Client: My target is a toxin, or possibly one domain of it: MVVNGWTLFAHPLLLDQLGRATAAVEKAKAADPEGYRGTAQAKLLAMLVTLIFETIPADPTRPDYRQGGTLGSARKHWFRAKFGNGRFRLFFRYDSRSKVIIFAWVNDQSTLRTYGAKTDAYRVFKGMLDAGNPPDDWQTLLAAASDRAATERLDQAKPLDHPPSGAE

The starting binder is a nanobody: DVQLQESGGGLVQAGGSLRLSCAASGSDIKNIVTGWWRQAPGKEREFVARIIGAVITNLADSVKGRFTISIDSAENTLALQMNRLKPEDTAVYYCFAKSNRDYWGQGTQVTVSS

Backbone model:
Amino acid sequence: MVVNGWTLFAHPLLLDQLGRATAAVEKAKAADPEGYRGTAQAKLLAMLVTLIFETIPADPTRPDYRQGGTLGSARKHWFRAKFGNGRFRLFFRYDSRSKVIIFAWVNDQSTLRTYGAKTDAYRVFKGMLDAGNPPDDWQTLLAAASDRAATERLDQAKPLDHPPSGAE
Amino acid sequence: DVQLQESGGGLVQAGGSLRLSCAASGSDIKNIVTGWWRQAPGKEREFVARIIGAVITNLADSVKGRFTISIDSAENTLALQMNRLKPEDTAVYYCFAKSNRDYWGQGTQVTVSS
Repeated sequence: MVVNGWTLFAHPLLLDQLGRATAAVEKAKAADPEGYRGTAQAKLLAMLVTLIFETIPADPTRPDYRQGGTLGSARKHWFRAKFGNGRFRLFFRYDSRSKVIIFAWVNDQSTLRTYGAKTDAYRVFKGMLDAGNPPDDWQTLLAAASDRAATERLDQAKPLDHPPSGAE
Repeated sequence: DVQLQESGGGLVQAGGSLRLSCAASGSDIKNIVTGWWRQAPGKEREFVARIIGAVITNLADSVKGRFTISIDSAENTLALQMNRLKPEDTAVYYCFAKSNRDYWGQGTQVTVSS
């Protein structure tokens, strides 16, 4: 899908995380239709979806997305957005000439329901890149994120009934 | 390394059609971003069309409804079908590819006469 001129993709790693987070929120909604929006998992999903579909596509080149050399000097092409009082980081890449953004991973693999977990997200993500998943190579990363199944999964993650913004 | 070679440019009258082709080597075109940019005399190079992973196409507003971008995976070629051409479409058209780097063709001249 295209937002503010940027074509958005997500790696299967992040798509799996979004799927699990969405399922957790749907379960909470079924259990408490009037109170579920106040749950930690609902608030975290709303922040993450706002980052993916609104905040980052507004300008992915913002200097505050730069992580510097924290993933290693050869990996300054990876960026991240901090959220949840600085506990969480959404990692992504972009290319300005092709107007493509690829979202890859967010820390806290137990689903986005934990606030206070102490996690060295950079150490974990660096280890994942060293192991090749997600791939650091742009062509390989794009191929995984841009297949038809992946693009359909990302389109389905955009909310239909209520804005995902944290303004509520 | 990706190598790009354009063909199909030329002189055409307004309202006519032209098909540009770009032969790619060194990478599988379905796994990268490819597209067309153009540059008129005295202007900056501007985006025309792109195709991403053989799935998603984007066109500039000025060419929507007139131009179509496509790929032929078997021939590893990118095409731009240009219909209802206007004098303002006159430019050098560049094939573009993004893999691990940006790659440009040498350009092909399109001239639309009234």

Where do they meet?

Consultant: Nothing here is measured; the structures and all effects on binding are computed predictions. Residues are numbered sequentially along each chain, without an antibody numbering scheme.

The binder's Trp37, Phe96 and Trp104 gather around Arg97 in a target loop, and its Asp102 forms a salt bridge with that arginine. Binder Lys98 pairs with target Asp95. In CDR2, Ile52 and Ile56 cover Thr7 and Phe9 on a target strand, while CDR1 and CDR3 meet a target helix around Trp138 and Gln139.

Client: Should I expect Asn31Phe with Ser99Thr in the binder to leave binding intact, or change it?

Consultant: Change it, much for the worse, according to the prediction. Both original residues only graze the target helix near Gln139. The variant cannot be placed reliably on the target, and such light contacts don't explain why. The starting design remains the running best.

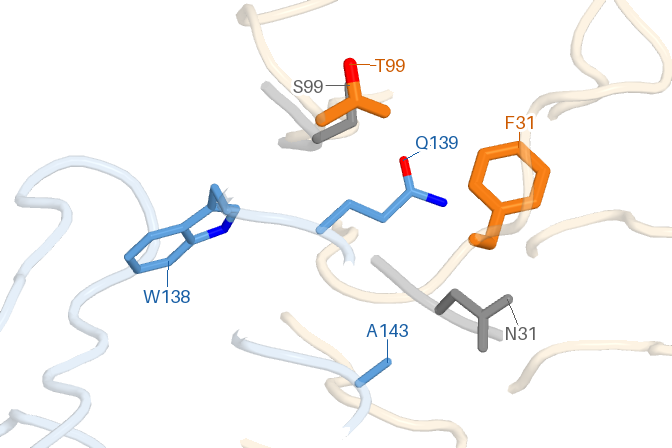
Asn31Phe and Ser99Thr laid onto the earlier pose, with old side chains gray, new ones orange, and target Trp138, Gln139 and Ala143 blue. These views use one predicted model apiece and draw its polar contacts as dashes; the description keeps to bonds found in a majority of the models.

Client: Quick question: does Gly53Asn with Asn100Asp make it bind better?

Consultant: No, it is predicted to bind far worse. Binder Gly53 lightly touches target Ser146, while binder Asn100 hydrogen-bonds to target Asp137 and the Trp138 backbone. No dependable pose emerges for the variant. An aspartate beside Asp137 could be repelled, though the pair doesn't isolate that effect.

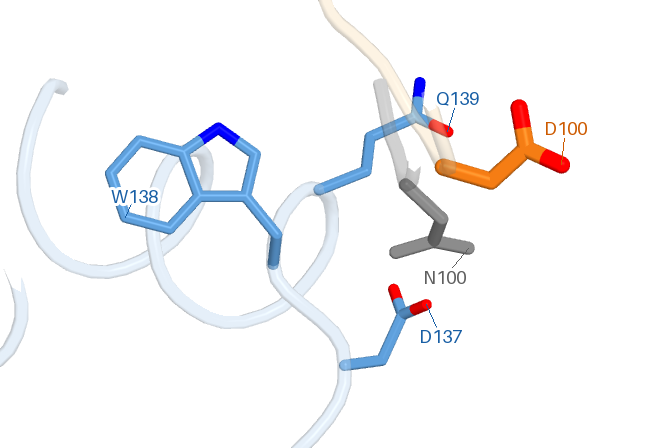
Asn100Asp beside target Asp137, Trp138 and Gln139.

Client: Does Asn31Phe together with Gly53Asn weaken binding?

Consultant: No, it strengthens predicted binding. Where glycine has no side chain to offer, Asn53 rests against target Ser146 and hydrogen-bonds to its side chain and backbone. Phe31 only brushes target Gln139. Nearby, binder Ile32 gains contact with target Leu142 and Ala143, and the binder's Lys30 backbone replaces its Ser27 in bonding to Gln139, although binder Ile56 leaves target Thr7.

The contacts point to Asn53, but the credit belongs to the pair, and both enter the running best. Suspicion for the earlier losses now leans toward Ser99Thr and Asn100Asp.

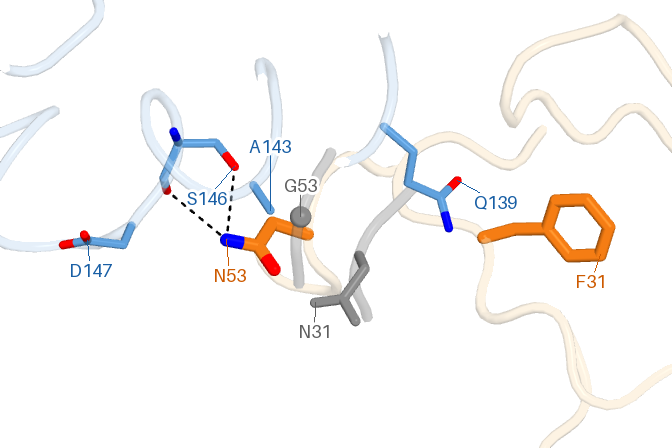
Gly53Asn and Asn31Phe with target Gln139, Ala143, Ser146 and Asp147.

Client: Would Ile29Ser with Phe96Glu leave it binding any differently from the running best?

Consultant: Yes, far more weakly in the prediction, with no reliable pose. Binder Ile29 hardly meets target Gln139, but Phe96 lies against target Arg97. Glutamate may look like a natural partner for arginine, yet it removes an aromatic surface and may put a charge where it is hard to solvate. Losing Ile29 could also contribute.

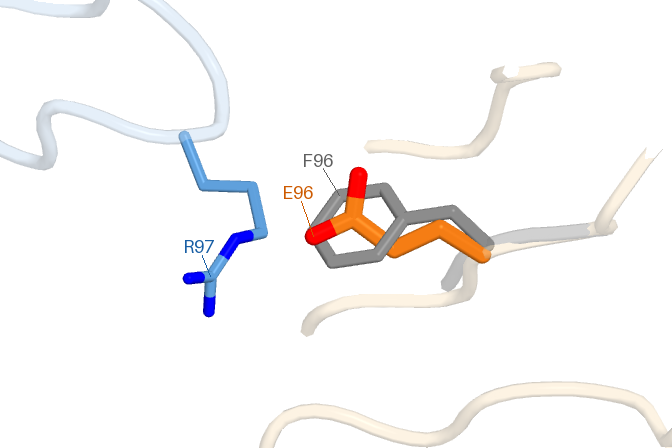
Phe96Glu laid onto the earlier pose beside target Arg97.

Client: Is the interaction likely to be reinforced by Val33Phe?

Consultant: No, it is predicted to be severely undermined. Binder Val33 sits against target Ser98, and with phenylalanine the complex has no convincing arrangement. The ring is probably too large for the space that valine fills.

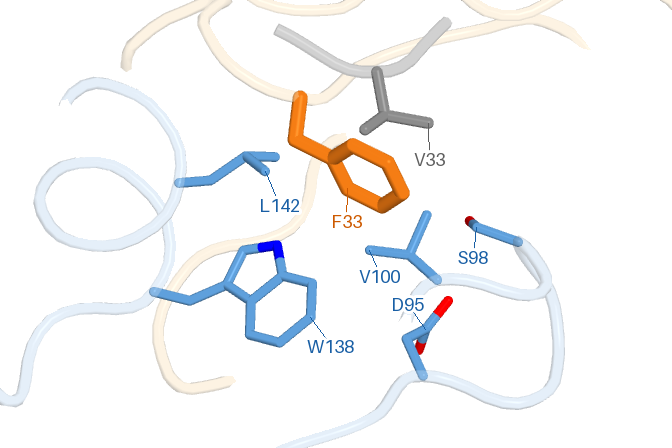
Val33Phe among target Asp95, Ser98, Val100, Trp138 and Leu142.

Client: Should I expect Arg50Ser to leave binding intact, or change it?

Consultant: Change it, with a large predicted improvement. Binder Arg50 lies along target Ser98 and Lys99 and hydrogen-bonds to the backbone of target Arg97 and Ser98. Serine keeps only the bond to Ser98, but its neighbours gain: binder Trp37 bonds to the Arg97 backbone, binder Phe47 meets target Lys99, and binder Asn58 meets target Val2.

Removing a long, positive side chain beside a positive target loop plausibly lets the surrounding surface settle closer. Ser50 joins the running best.

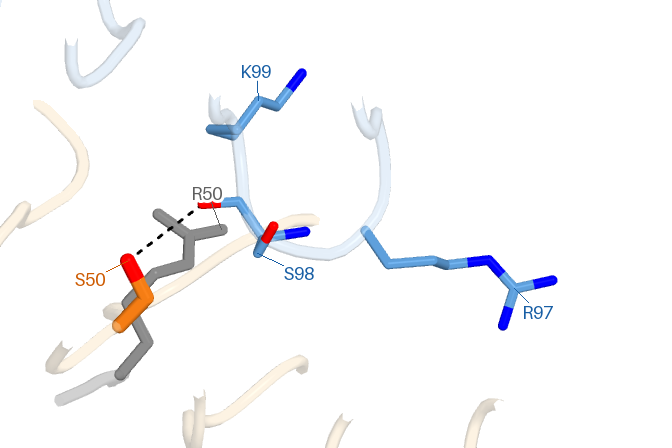
Arg50Ser beside target Arg97, Ser98 and Lys99.

Client: Does Ser50Lys with Ile52Val make it bind better?

Consultant: No, computed binding is much worse. Lys50 keeps the backbone bond to target Ser98 and adds bonds to target Thr7 and the Lys99 backbone, but binder Asn58 loses its own bond to Thr7. Val52 still touches target Phe9, while trading Thr7 for Leu142. The added hydrogen bonds apparently fail to pay for the returning charge, the shorter hydrophobic side chain, or both.

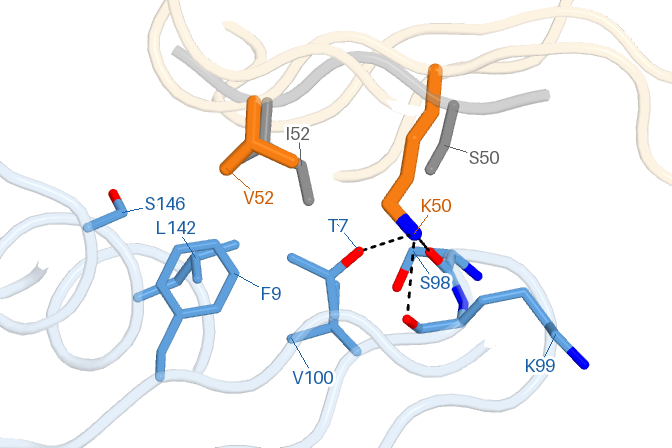
Ser50Lys and Ile52Val with target Thr7, Phe9, Ser98, Lys99 and Leu142.

Client: Does Ile32Phe weaken binding?

Consultant: Yes, the predicted loss is large. Binder Ile32 nestles against Gln139, Leu142 and Ala143 on the target helix, whereas phenylalanine finds no lasting contact. The hydrogen bonds from binder Lys30 and Ser50 also go, as does the contact between binder Ile52 and target Thr7. A rigid ring seems to fit this surface poorly enough to disturb other parts of the interface.

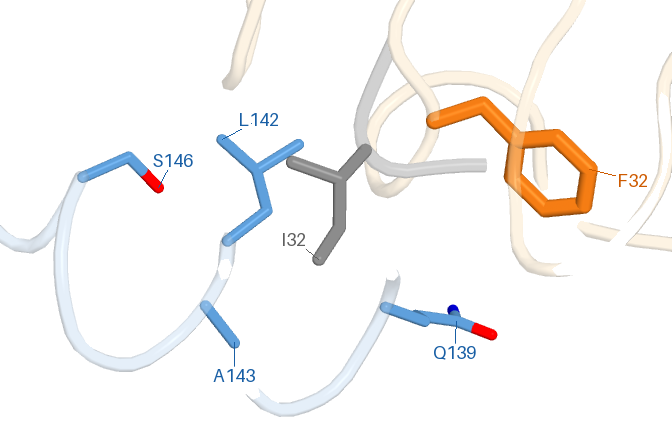
Ile32Phe beside target Gln139, Leu142, Ala143 and Ser146.

Client: Would Phe96Leu leave it binding any differently from the running best?

Consultant: Yes, it is expected to bind far more weakly. Binder Phe96 contacts target Arg97 and Ser98, and the leucine variant has no trustworthy pose. Since this mutation comes alone, it suggests that being hydrophobic is not enough here. The flat ring, a good partner for arginine's guanidinium group, probably matters.

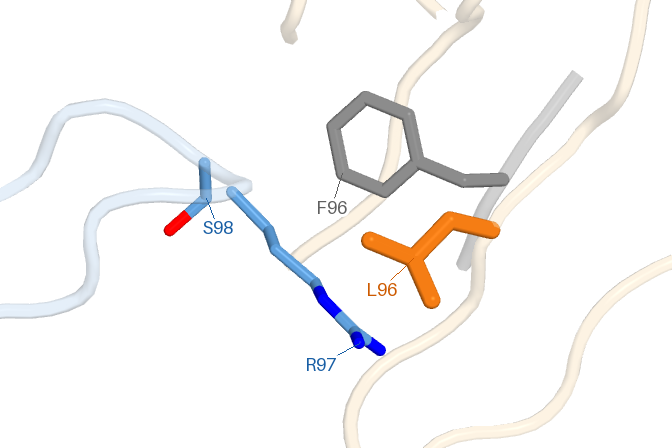
Phe96Leu beside target Arg97 and Ser98.

Client: Is the interaction likely to be reinforced by Ile32Tyr?

Consultant: No, likely undermined, though the predicted loss is smaller than with phenylalanine. Tyr32 holds on to target Gln139 but gives up Leu142 and Ala143, and the backbone bond from binder Lys30 disappears. Binder Val33 picks up Leu142, perhaps compensating in part. Both aromatic substitutions suggest that the helix prefers a compact aliphatic partner.

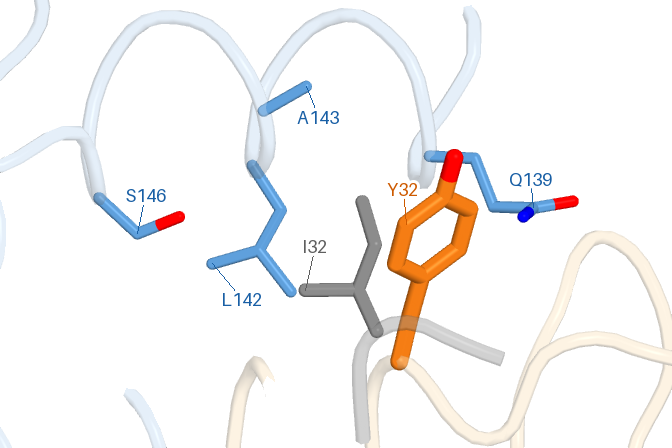
Ile32Tyr beside target Gln139, Leu142, Ala143 and Ser146.

Client: Should I expect Ile52Arg with Asn100Leu to leave binding intact, or change it?

Consultant: Expect a change greatly for the worse, with no credible modelled complex. Arginine brings a charge to where Ile52 covers target Thr7 and Phe9. Leucine's side chain cannot reproduce the hydrogen bonding of Asn100, which reaches target Asp137 and the backbone of Trp138 and Gln139. Either mismatch could be responsible.

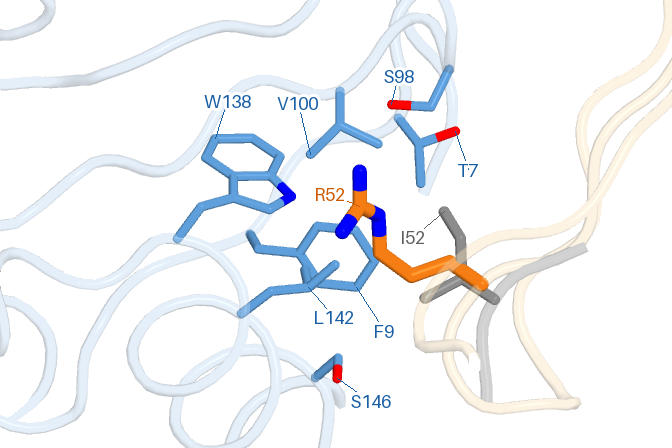
Ile52Arg laid onto the earlier pose near target Thr7, Phe9, Val100 and Leu142.

Client: Does Asn58Ser with Asp102Pro improve binding?

Consultant: No, predicted binding falls sharply, and the binder's placement becomes uncertain. Asn58 touches target Val2 and hydrogen-bonds to target Thr7 and the Gly5 backbone, which serine may be too short to span. Proline removes Asp102's like charge near target Asp95, but it also sacrifices the salt bridge to target Arg97 and constrains CDR3. The effects can't be separated here.

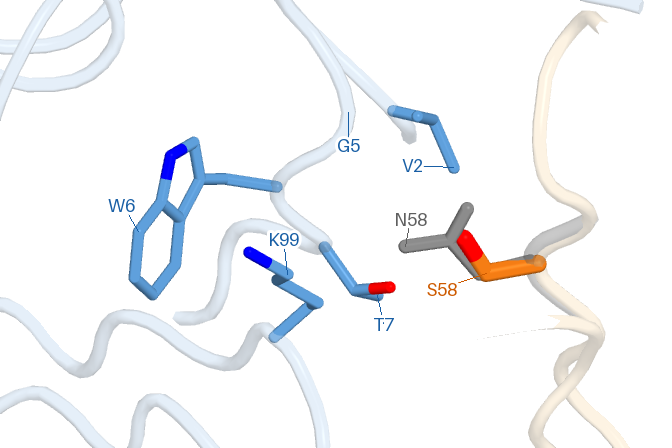
Asn58Ser laid onto the earlier pose near target Val2, Gly5, Trp6 and Thr7.

Client: Does Asn58Thr alone weaken binding?

Consultant: Yes, heavily in the prediction, again without a dependable pose. Threonine is polar too, but it is shorter and branches next to the backbone. Bridging target Gly5 and Thr7 probably takes the reach of asparagine's amide, with its separate donor and acceptor atoms.

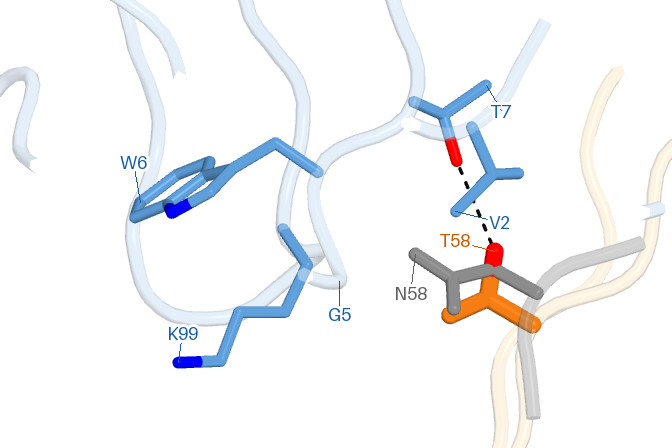
Asn58Thr near target Val2, Gly5, Trp6 and Thr7.

Client: Would Ser50Lys by itself bind any differently from the running best?

Consultant: Yes, more weakly as modelled. Lys50 again adds bonds to target Thr7 and the Lys99 backbone. Despite some gains elsewhere, binder Asn58 loses target Val2 and Gly5, and binder Asn53 loses its bond to the target Ser146 backbone. Like arginine, lysine appears to make its contacts at its neighbours' expense. The loss is milder than when Ile52Val accompanies it, suggesting that valine carries its own cost.

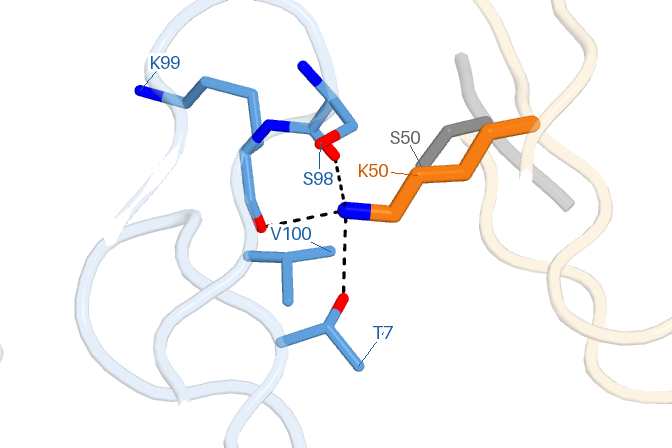
Ser50Lys with target Thr7, Ser98, Lys99 and Val100.

Client: Is the interaction likely to be reinforced by Ser99Lys with Asn100His?

Consultant: No, predicted binding stays about as it is. His100 has no stable contact, so the asparagine's bonds around target Asp137 are lost. Binder position 99, previously only grazing the helix, now bonds through its backbone to target Gln139, and binder Asp102 packs against target Arg97. Those gains may offset the loss.

Binder Lys30 also loses its bond and Ile32 some of its helix packing, so those contacts alone may not explain the results at position 32. The running best is unchanged.

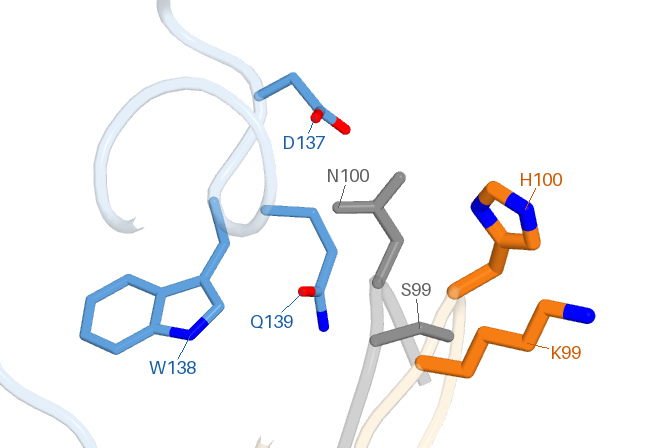
Asn100His and Ser99Lys beside target Asp137, Trp138 and Gln139.

Client: Should I expect Ile52Asp to leave binding intact, or change it?

Consultant: Change it, with a steep predicted decline and no well-defined pose. Binder Ile52 covers target Thr7 and Phe9. Aspartate would offer less nonpolar surface and have to shed water without a positive partner, which probably makes it a poor match for this patch.

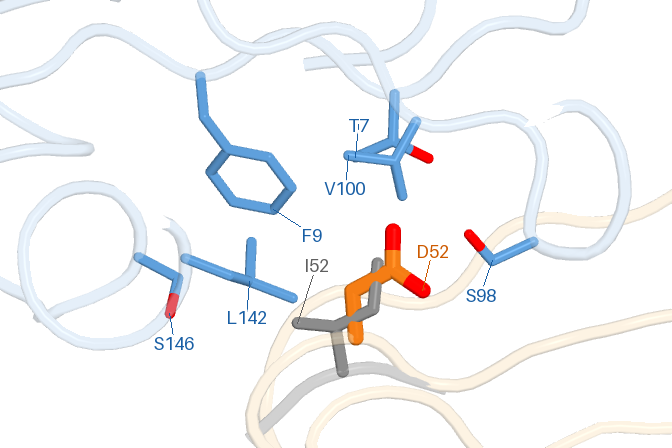
Ile52Asp laid onto the earlier pose near target Thr7, Phe9, Val100 and Leu142.

Client: Quick question: does Ser50Arg with Ile52Leu make it bind better?

Consultant: No, it is computed to bind far worse and cannot be positioned with confidence. Replacing the small serine at target Ser98 reverses an earlier large gain, which may be explanation enough. Leucine's different branching could also matter against target Phe9, but this pair cannot show that.

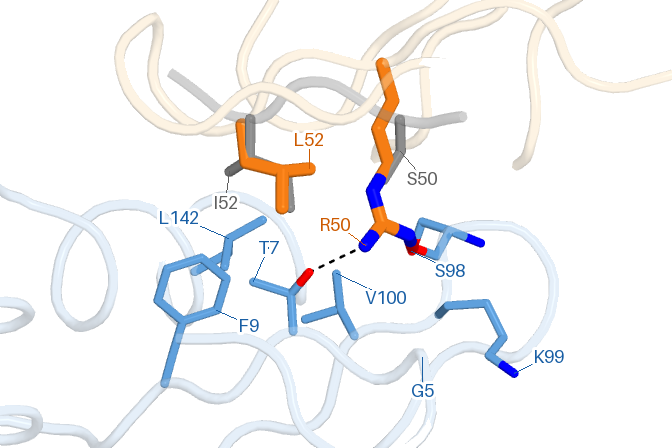
Ile52Leu and Ser50Arg with target Thr7, Phe9, Ser98 and Lys99.

Client: Does Val55Arg weaken binding?

Consultant: No, it is predicted to strengthen it. Binder Val55 makes no persistent contact, whereas arginine reaches out to hydrogen-bond with target Thr151 and the Ser146 backbone, and lies against target Arg148. Binder Asp102 also gains packing against target Arg97. The like charge of Arg148 is a possible penalty, but arginines can stack, and the new contacts seem to outweigh it. Arg55 joins the running best.

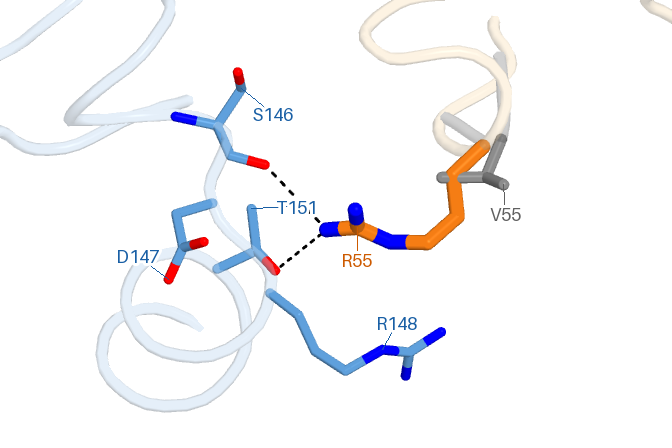
Val55Arg beside target Ser146, Asp147, Arg148 and Thr151.

Client: Which design comes out best overall?

Consultant: The one carrying Asn31Phe, Arg50Ser, Gly53Asn and Val55Arg. It is predicted to bind far better than the start, with a confidently modelled interface.

Its sequence is: DVQLQESGGGLVQAGGSLRLSCAASGSDIKFIVTGWWRQAPGKEREFVASIINARITNLADSVKGRFTISIDSAENTLALQMNRLKPEDTAVYYCFAKSNRDYWGQGTQVTVSS

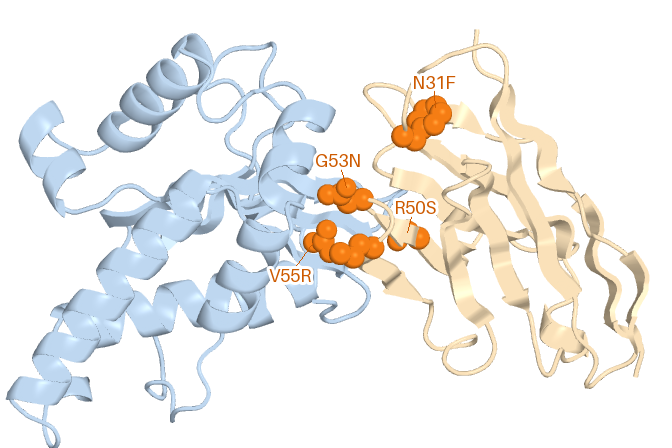
The whole final complex, with the target pale blue, the binder pale orange, and side chains that differ from the start as orange spheres.

Client: So what does this target want from a binder?

Consultant: The predictions favor an aromatic surround for target Arg97, made of binder Trp37, Phe96 and Trp104, with salt bridges from binder Asp102 to that arginine and from binder Lys98 to target Asp95. They favor isoleucine at binder position 32 against the helix and at 52 against the patch around target Phe9.

In CDR2, they favor a small serine at 50 and asparagine at 58 for target Gly5 and Thr7. Around target Ser146, polar side chains with enough reach do well: arginine at binder position 55, and asparagine at 53, whose gain comes paired with Phe31.

They argue against aromatic rings at binder positions 32 and 33, long positive side chains at 50, charge at 52, shorter side chains at 58, and losing the ring at 96. Binder positions 99 and 100 tolerate one paired replacement, without a predicted benefit. Judge each mutation across the whole interface, because a residue can gain hydrogen bonds while its neighbours lose their fit.